# Interface variants of a minibinder against E. coli UPF0401 protein c4569

The binder covered a patch of strands and neighbouring loops on UPF0401 protein c4569 from Escherichia coli O6:H1. This surface mixed positively charged arginines with aromatic side chains and a few acidic and polar groups.

Target sequence: MSDCHPVLLPEGPFSREQAVAVTTAYRNVLIEDDQGTHFRLVIRNAEGQLRWRCWNFEPDAGKQLNSYLASEGILRQ

Starting binder sequence: SREERERMRLRKLAQMFKNLLESDKEEIEEAPEDDYEVIVAFRLRDFESLAAWYTKKLVAKGVSEKKIQKIIKAARKDVKAFAKEALQ

Co-folded model of the target and the binder:
Amino acid sequence: MSDCHPVLLPEGPFSREQAVAVTTAYRNVLIEDDQGTHFRLVIRNAEGQLRWRCWNFEPDAGKQLNSYLASEGILRQ
Amino acid sequence: SREERERMRLRKLAQMFKNLLESDKEEIEEAPEDDYEVIVAFRLRDFESLAAWYTKKLVAKGVSEKKIQKIIKAARKDVKAFAKEALQ
Repeated sequence: MSDCHPVLLPEGPFSREQAVAVTTAYRNVLIEDDQGTHFRLVIRNAEGQLRWRCWNFEPDAGKQLNSYLASEGILRQ
Repeated sequence: SREERERMRLRKLAQMFKNLLESDKEEIEEAPEDDYEVIVAFRLRDFESLAAWYTKKLVAKGVSEKKIQKIIKAARKDVKAFAKEALQ
């Protein structure tokens, strides 16, 4: 079993543990600007271009993330 | 003291905004110019979300909203200057 499975989060704010699960599943999703109590998830494409980012506390953070994962997420092998 | 804790919280807020802005400047330096508009757009949106979120947290801890807004106003000026410089 070398492939990761798609990961979707609840539609609201997400936890660090949930964010780590996403970064583990998708190689182009990173945790950035970690301030301890809050952090960003960031999606970049294969060329390294910024496609999306959002603070973990936004009311629709997970909804946004799930939408971008569907179109931009690159599962780890 | 309460006044010391407030001063420390305000100083940390100001430093956080400064650090995040430096992170965005570093990203612009490494990005192709085609990406600048996207980076700036997310910075402007993310700044206002963070400012609103931190205001709520700090007011709940008894920090003066007036002092918080002074720091946010200065940080917003820096973010807007960054946006203008990046897109010219």

The 88-residue binder met the target through its first and second helices. All structures and outcomes described here were computed rather than measured, so real binding may differ. Each design was made from, and compared with, the best one so far, called the baseline. Edits always refer to binder residues.

1. The edits L20I, R43S and L50Y decreased predicted affinity. In the baseline, binder L20 lay against target D33 and W55, binder L50 against target H38, W55 and F57, and binder R43 near the like-charged target R40. The variant had no reliable placement. Tyrosine may have crowded the aromatic patch, although its effect was not isolated.

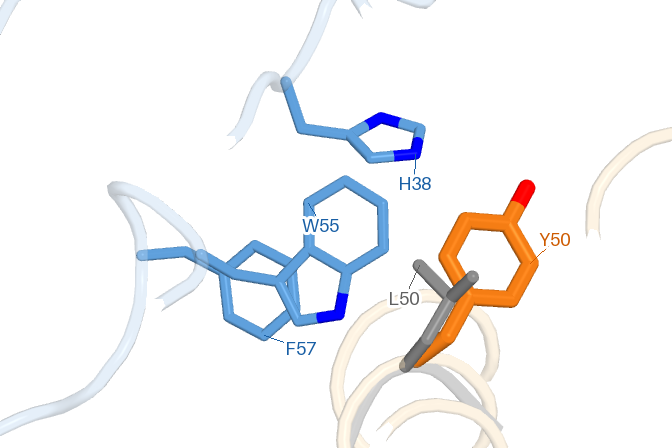
L50Y overlaid on the baseline pose, with the old side chain in gray, the new in orange, and target H38, W55 and F57 in blue. The close-ups each come from a single predicted structure, whose polar contacts are dashed; the text goes by what most predictions agree on, which may be fewer bonds.

2. With D35L, F42A and R43G, the binder was less likely to bind, by the model. Binder D35 had hydrogen-bonded to target Q49, and binder F42 had rested across target L50, R51, W52 and R53. The new pose was uncertain. Alanine offers little contact surface and glycine tends to loosen helices, so either could have contributed.

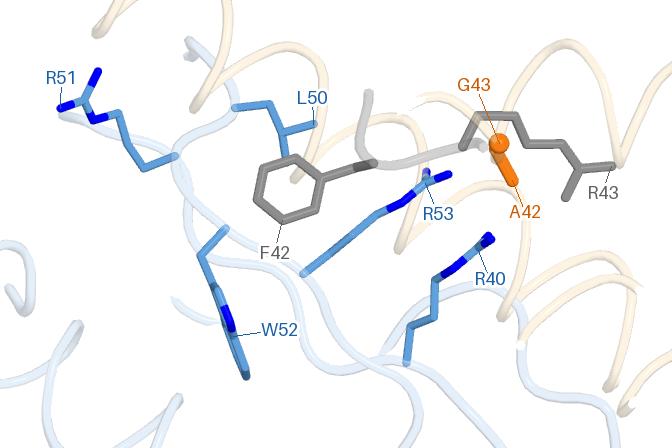
F42A and R43G overlaid on the baseline pose, with target R40, L50, R51, W52 and R53.

3. Combining L50N and W53R lowered predicted affinity. Binder L50 and W53, a turn apart on the second helix, had together covered target H38, W55 and F57. The model could not place the variant with confidence, possibly because polar and charged replacements suited these rings poorly.

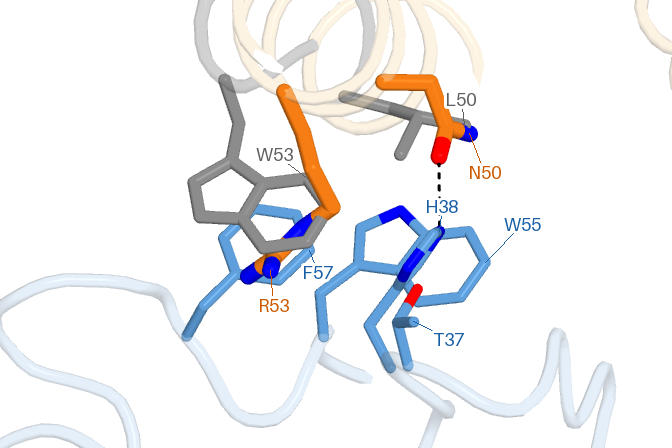
W53R and L50N beside target T37, H38, W55 and F57.

4. D35S and F42D left predicted affinity about the same, and the baseline was retained. Binder S35 only grazed target Q49. Binder D42 lost the ring's contacts with target R51 and W52, but still touched target L50 and formed a salt bridge with target R53. Elsewhere, binder D46 lost its bridge to that arginine, and binder R45 exchanged a hydrogen bond to target Q64 for a bridge to target E58. Gains and losses apparently balanced.

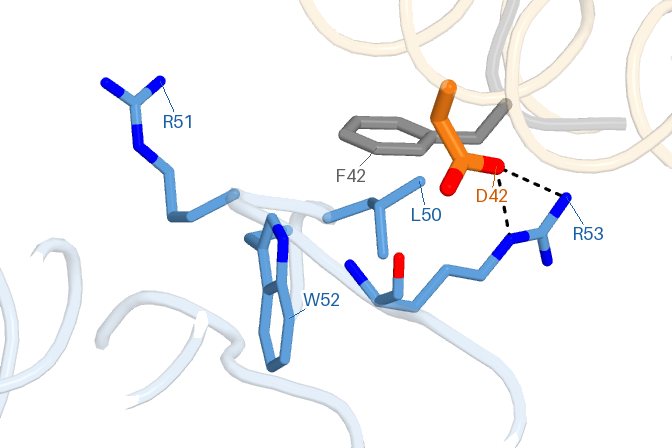
F42D beside target L50, R51, W52 and R53.

5. A design carrying L20R, D46F and Y54T was modelled as less likely to bind. Binder D46 had formed salt bridges with target R40 and R53 and a backbone hydrogen bond with target W55, while binder Y54 touched target H38. No dependable pose emerged. Removing an acid and adding an arginine plausibly worsened the charge match with the target's strands.

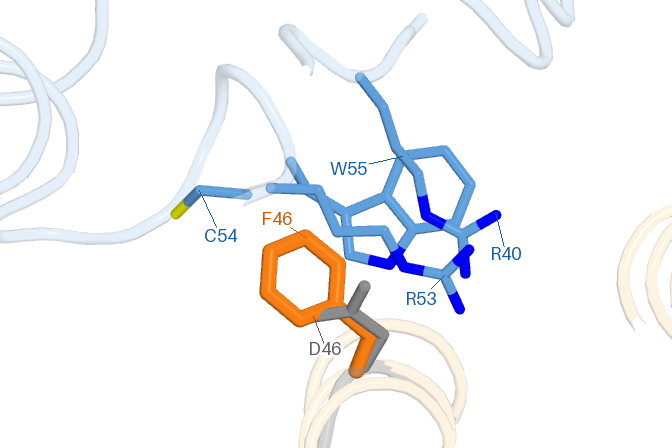
D46F overlaid on the baseline pose, with target R40, R53, C54 and W55.

6. L20Y together with D46Q reduced predicted affinity, and the binder's position became uncertain. Glutamine can hydrogen-bond, but it lacks the charge that paired binder D46 with target R40 and R53. Tyrosine may also have fitted less well than leucine against target D33 and W55.

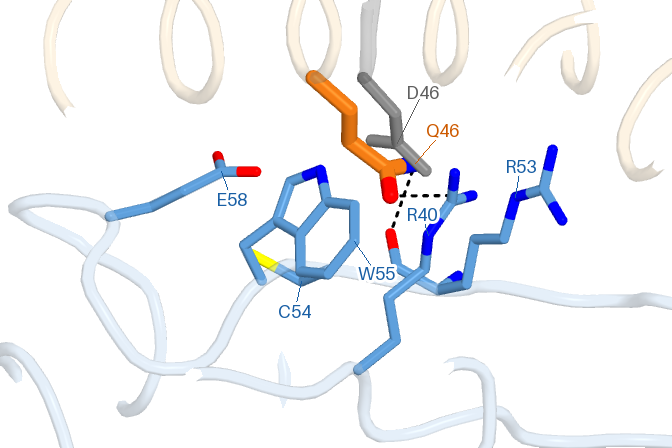
D46Q beside target R40, R53, C54, W55 and E58.

7. After I39M, R43Q and D46P, the model rated binding less likely and gave no trustworthy placement. Binder I39 had only brushed target L50, whereas binder D46 had engaged the target's arginines directly. Proline was the likeliest cause, since it removes that charge and also interrupts helical hydrogen bonding.

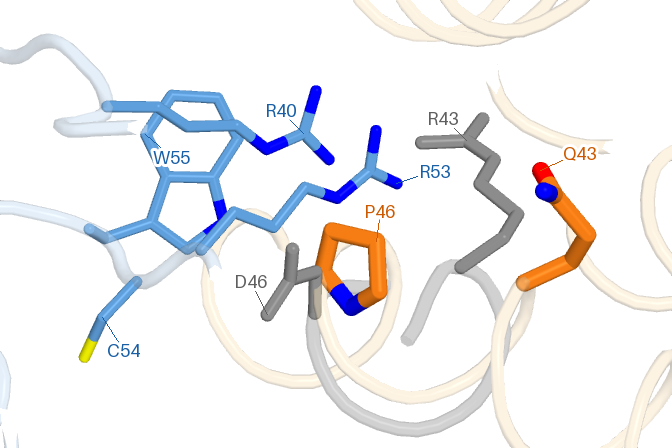
D46P and R43Q overlaid on the baseline pose, with target R40, R53, C54 and W55.

8. V38Q, D46F and W53Y decreased predicted affinity. Binder V38 had made marginal contact with target L50, and binder W53 had leaned on target H38 and F57. The new contacts could not be assigned reliably. As in design 5, phenylalanine at binder position 46 may have deprived the target's arginines of a charge partner.

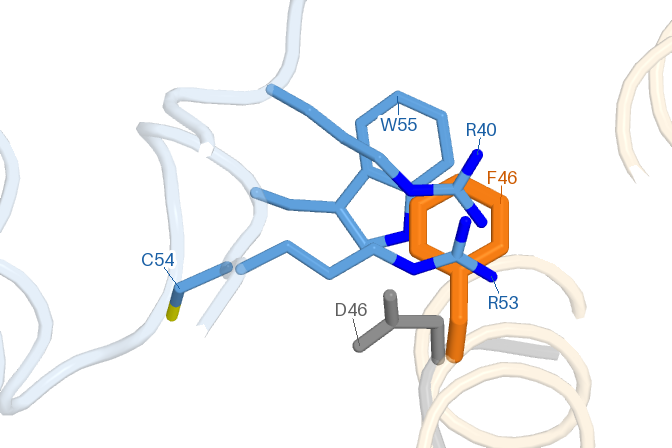
D46F superimposed on the baseline pose near target R40, R53, C54 and W55.

9. The pair D35E and D46M made binding less likely, by the model, and left the pose unresolved. The first edit lengthened the acid that had faced target Q49. The second removed the acid facing target R40 and R53 and, as the larger chemical change, was the more probable cause.

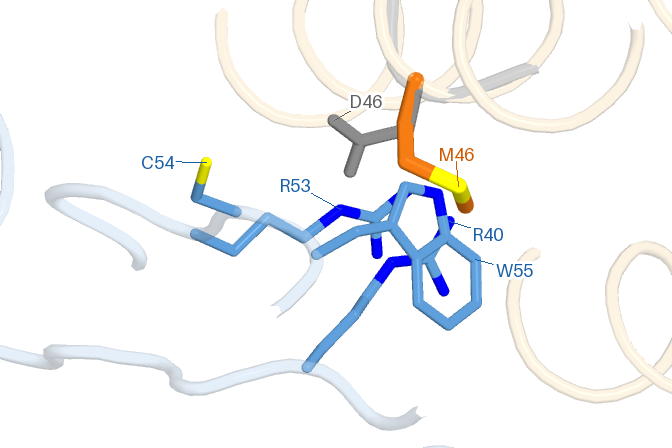
D46M overlaid on the baseline pose, with target R40, R53, C54 and W55.

10. With S23T, R43V and Y54A, predicted affinity fell. Binder S23 had hydrogen-bonded to target D33, and binder Y54 had rested on target H38. No convincing pose was found. Valine removed a positive charge near target R40, but the lost ring, or the poor fit of branched threonine and valine in helices, may have outweighed any relief.

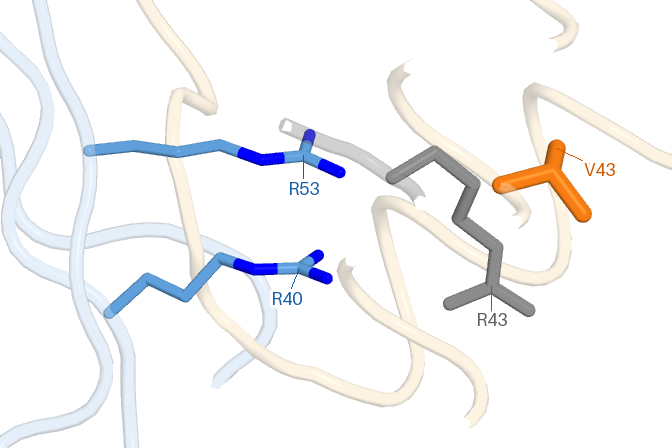
R43V overlaid on the baseline pose, with target R40 and R53.

11. R45M and Y54L gave a design that the model judged less likely to bind and could not position reliably. Binder R45 had hydrogen-bonded to target Q64 and to the backbone of target R53. A methionine side chain cannot donate such bonds, which may have mattered, though the ring beside target H38 was removed at the same time.

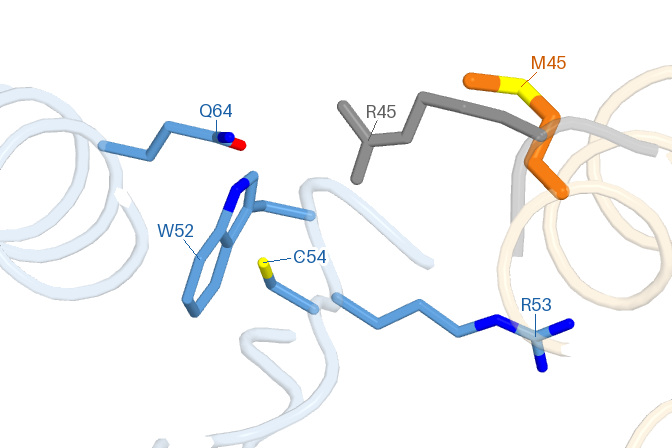
R45M overlaid on the baseline pose, with target W52, R53, C54 and Q64.

12. Introducing E27A and I39F lowered predicted affinity. Binder E27 had linked the first helix to target R44 through a salt bridge, which alanine cannot form. Phenylalanine added bulk at a position that had scarcely reached target L50. Either change could have been responsible, and the pose was too uncertain to distinguish them.

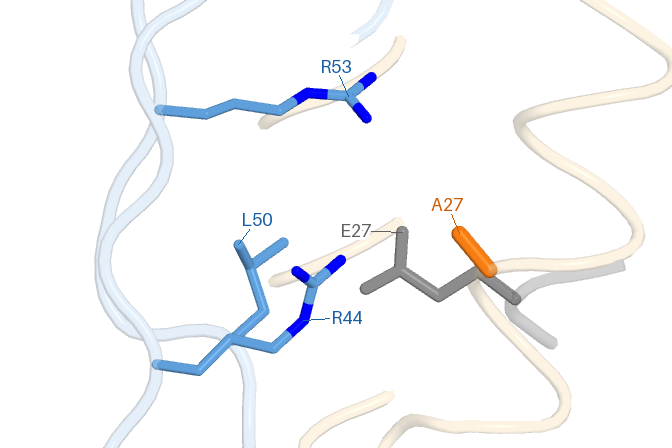
E27A overlaid on the baseline pose, with target R44, L50 and R53.

13. With M16E, D35Q and S49A, predicted affinity increased greatly, and this design became the baseline. Binder E16 kept methionine's contact with target Q35 and added a hydrogen bond to target H38. The binder's own Q35 stayed against target Q49 but now hydrogen-bonded to the backbone of target L50. Binder A49 rested against target E58, to which serine had hydrogen-bonded. The new bonds and alanine's preference for helices may all have helped, but no edit was tested alone.

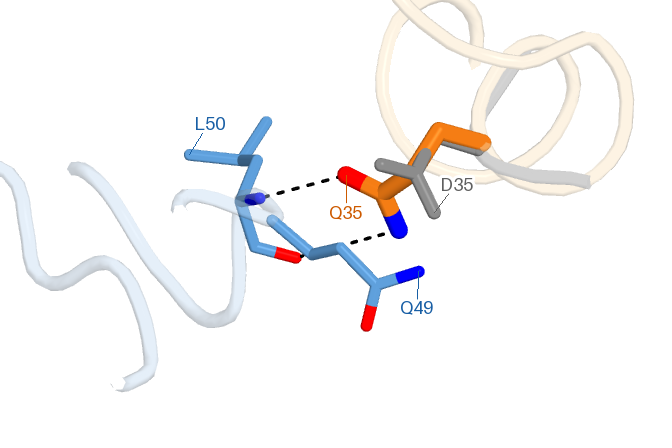
D35Q beside target Q49 and L50.

14. Q35T, V38L and W53A made the binder far less likely to bind, by the model. In the new baseline, binder Q35 and V38 both met target L50, and binder W53 covered target H38 and F57. The variant lacked a credible pose. Threonine was perhaps too short to reach the target backbone, and alanine too small to cover the rings.

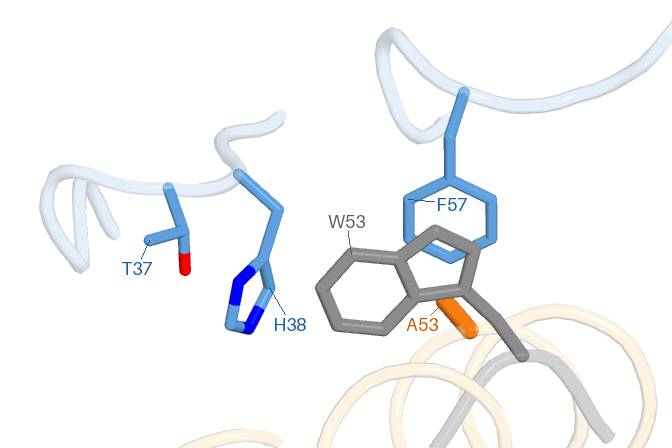
W53A overlaid on the baseline pose, with target T37, H38 and F57.

15. The set D24N, E27S and L50M decreased predicted affinity sharply. Binder D24 had formed a salt bridge with target R53, and binder E27 with target R44 and R53. No pose was well supported. Neutralising both acids may have released the first helix, while methionine may have fitted target W55 and F57 less well than leucine.

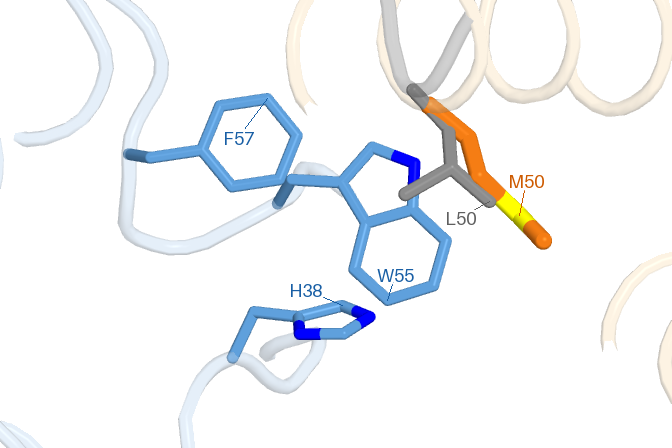
L50M overlaid on the baseline pose, with target H38, W55 and F57.

16. D34S and R43Q made the binder more likely to bind, by the model, and both were carried into the baseline. Binder D34 had grazed target Q49, whereas serine made no persistent contact. Binder position 43 only brushed target R53 before and after. The contacts did not explain the gain, as binder E27 also lost its bridge to target R53 and binder Y54 its packing against target H38. Less positive charge near the target's arginines was one possible reason.

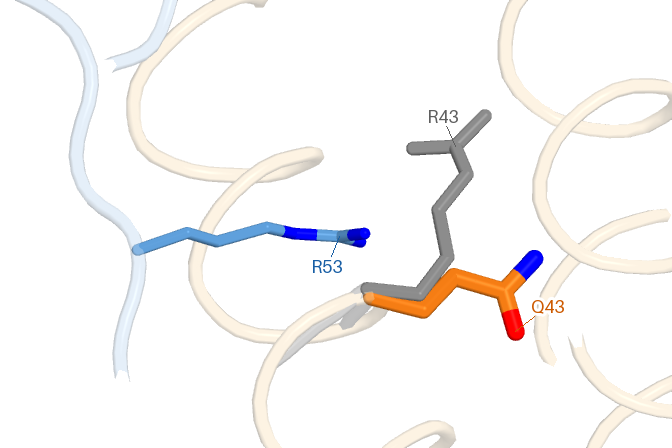
R43Q beside target R53.

17. After E16H, Q35W and Y54L, predicted affinity dropped steeply and the placement was unreliable. Binder E16 had hydrogen-bonded to target H38, and binder Q35 to the backbone of target L50. Disrupting these bonds, or accommodating a bulky tryptophan, probably cost more than replacing binder Y54, which by then hardly reached the target.

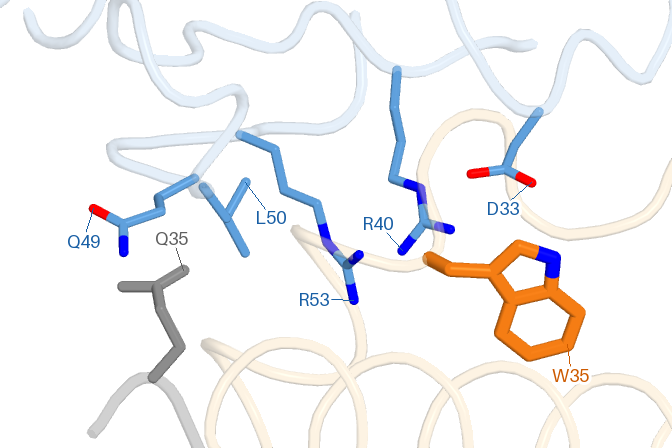
Q35W overlaid on the baseline pose, with target D33, R40, Q49, L50 and R53.

18. A design with E16L and D46H was modelled as much less likely to bind. Binder L16 lost the hydrogen bond to target H38. Binder H46 lay against target R40, R53 and W55 and made hydrogen bonds, but lacked aspartate's salt bridges. Binder D24 and E27 also lost their bridges to target R53 and R44, respectively, although binder E27 gained one to target R53. Packing and hydrogen bonding seemingly could not replace the lost acids.

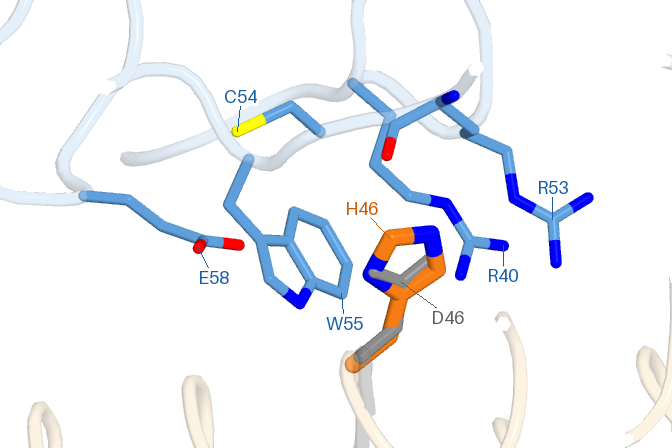
D46H beside target R40, R53, C54, W55 and E58.

19. With D24A, A49H and W53H, predicted affinity was essentially unchanged, and the edits were not kept. Binder A24 lost the salt bridge to target R53, but binder E27 formed one, perhaps compensating. Binder H49 still met target E58. Binder H53 retained contact with target F57 but not target H38, against which binder Y54 now packed. Neighbouring residues thus appeared able to cover for one another.

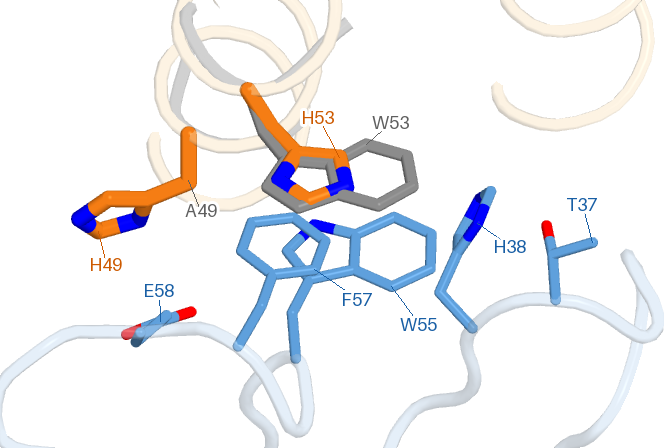
A49H and W53H beside target T37, H38, W55, F57 and E58.

Design 16 ranked best overall. It differed from the start by M16E, D34S, D35Q, R43Q and S49A, had a confidently modelled interface, and was predicted to be far more likely to bind.

Final binder sequence: SREERERMRLRKLAQEFKNLLESDKEEIEEAPESQYEVIVAFQLRDFEALAAWYTKKLVAKGVSEKKIQKIIKAARKDVKAFAKEALQ

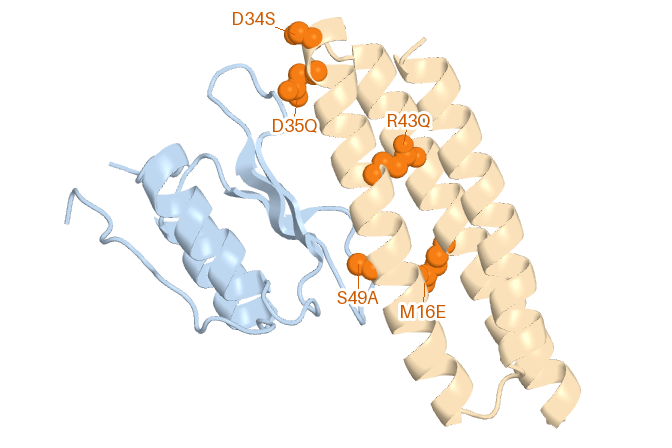
The whole final complex, with the target in pale blue, the binder in pale orange, and side chains that differ from the start as orange spheres.

The predictions favored a binder that presented acids to the target's arginines. The clearest case was binder D46, paired with target R40 and R53: every design that replaced it fared worse, although each carried other edits. On the first helix, binder D24 and E27 met target R53 and R44. Binder D24 was dispensable in one combination, whereas both designs lacking binder E27 lost ground.

Around these charges, the favored design placed binder L20, L50 and W53 over the patch formed by target H38, W55 and F57, and binder F42 along the strand leading to target R53. Histidine at binder position 53 and aspartate at 42 were each tolerated alongside other edits. Hydrogen bonds ran from binder E16 to target H38, from binder Q35 to the backbone of target L50, and from binder R45 to target Q64. A small residue at binder position 49 and neutral polar ones at 34 and 43 accompanied the predicted gains.

The predictions disfavored combinations that removed the acid at binder position 46 or 27, replaced the binder leucines at 20 or 50, put alanine or arginine at binder position 53, or introduced proline or glycine into the second helix.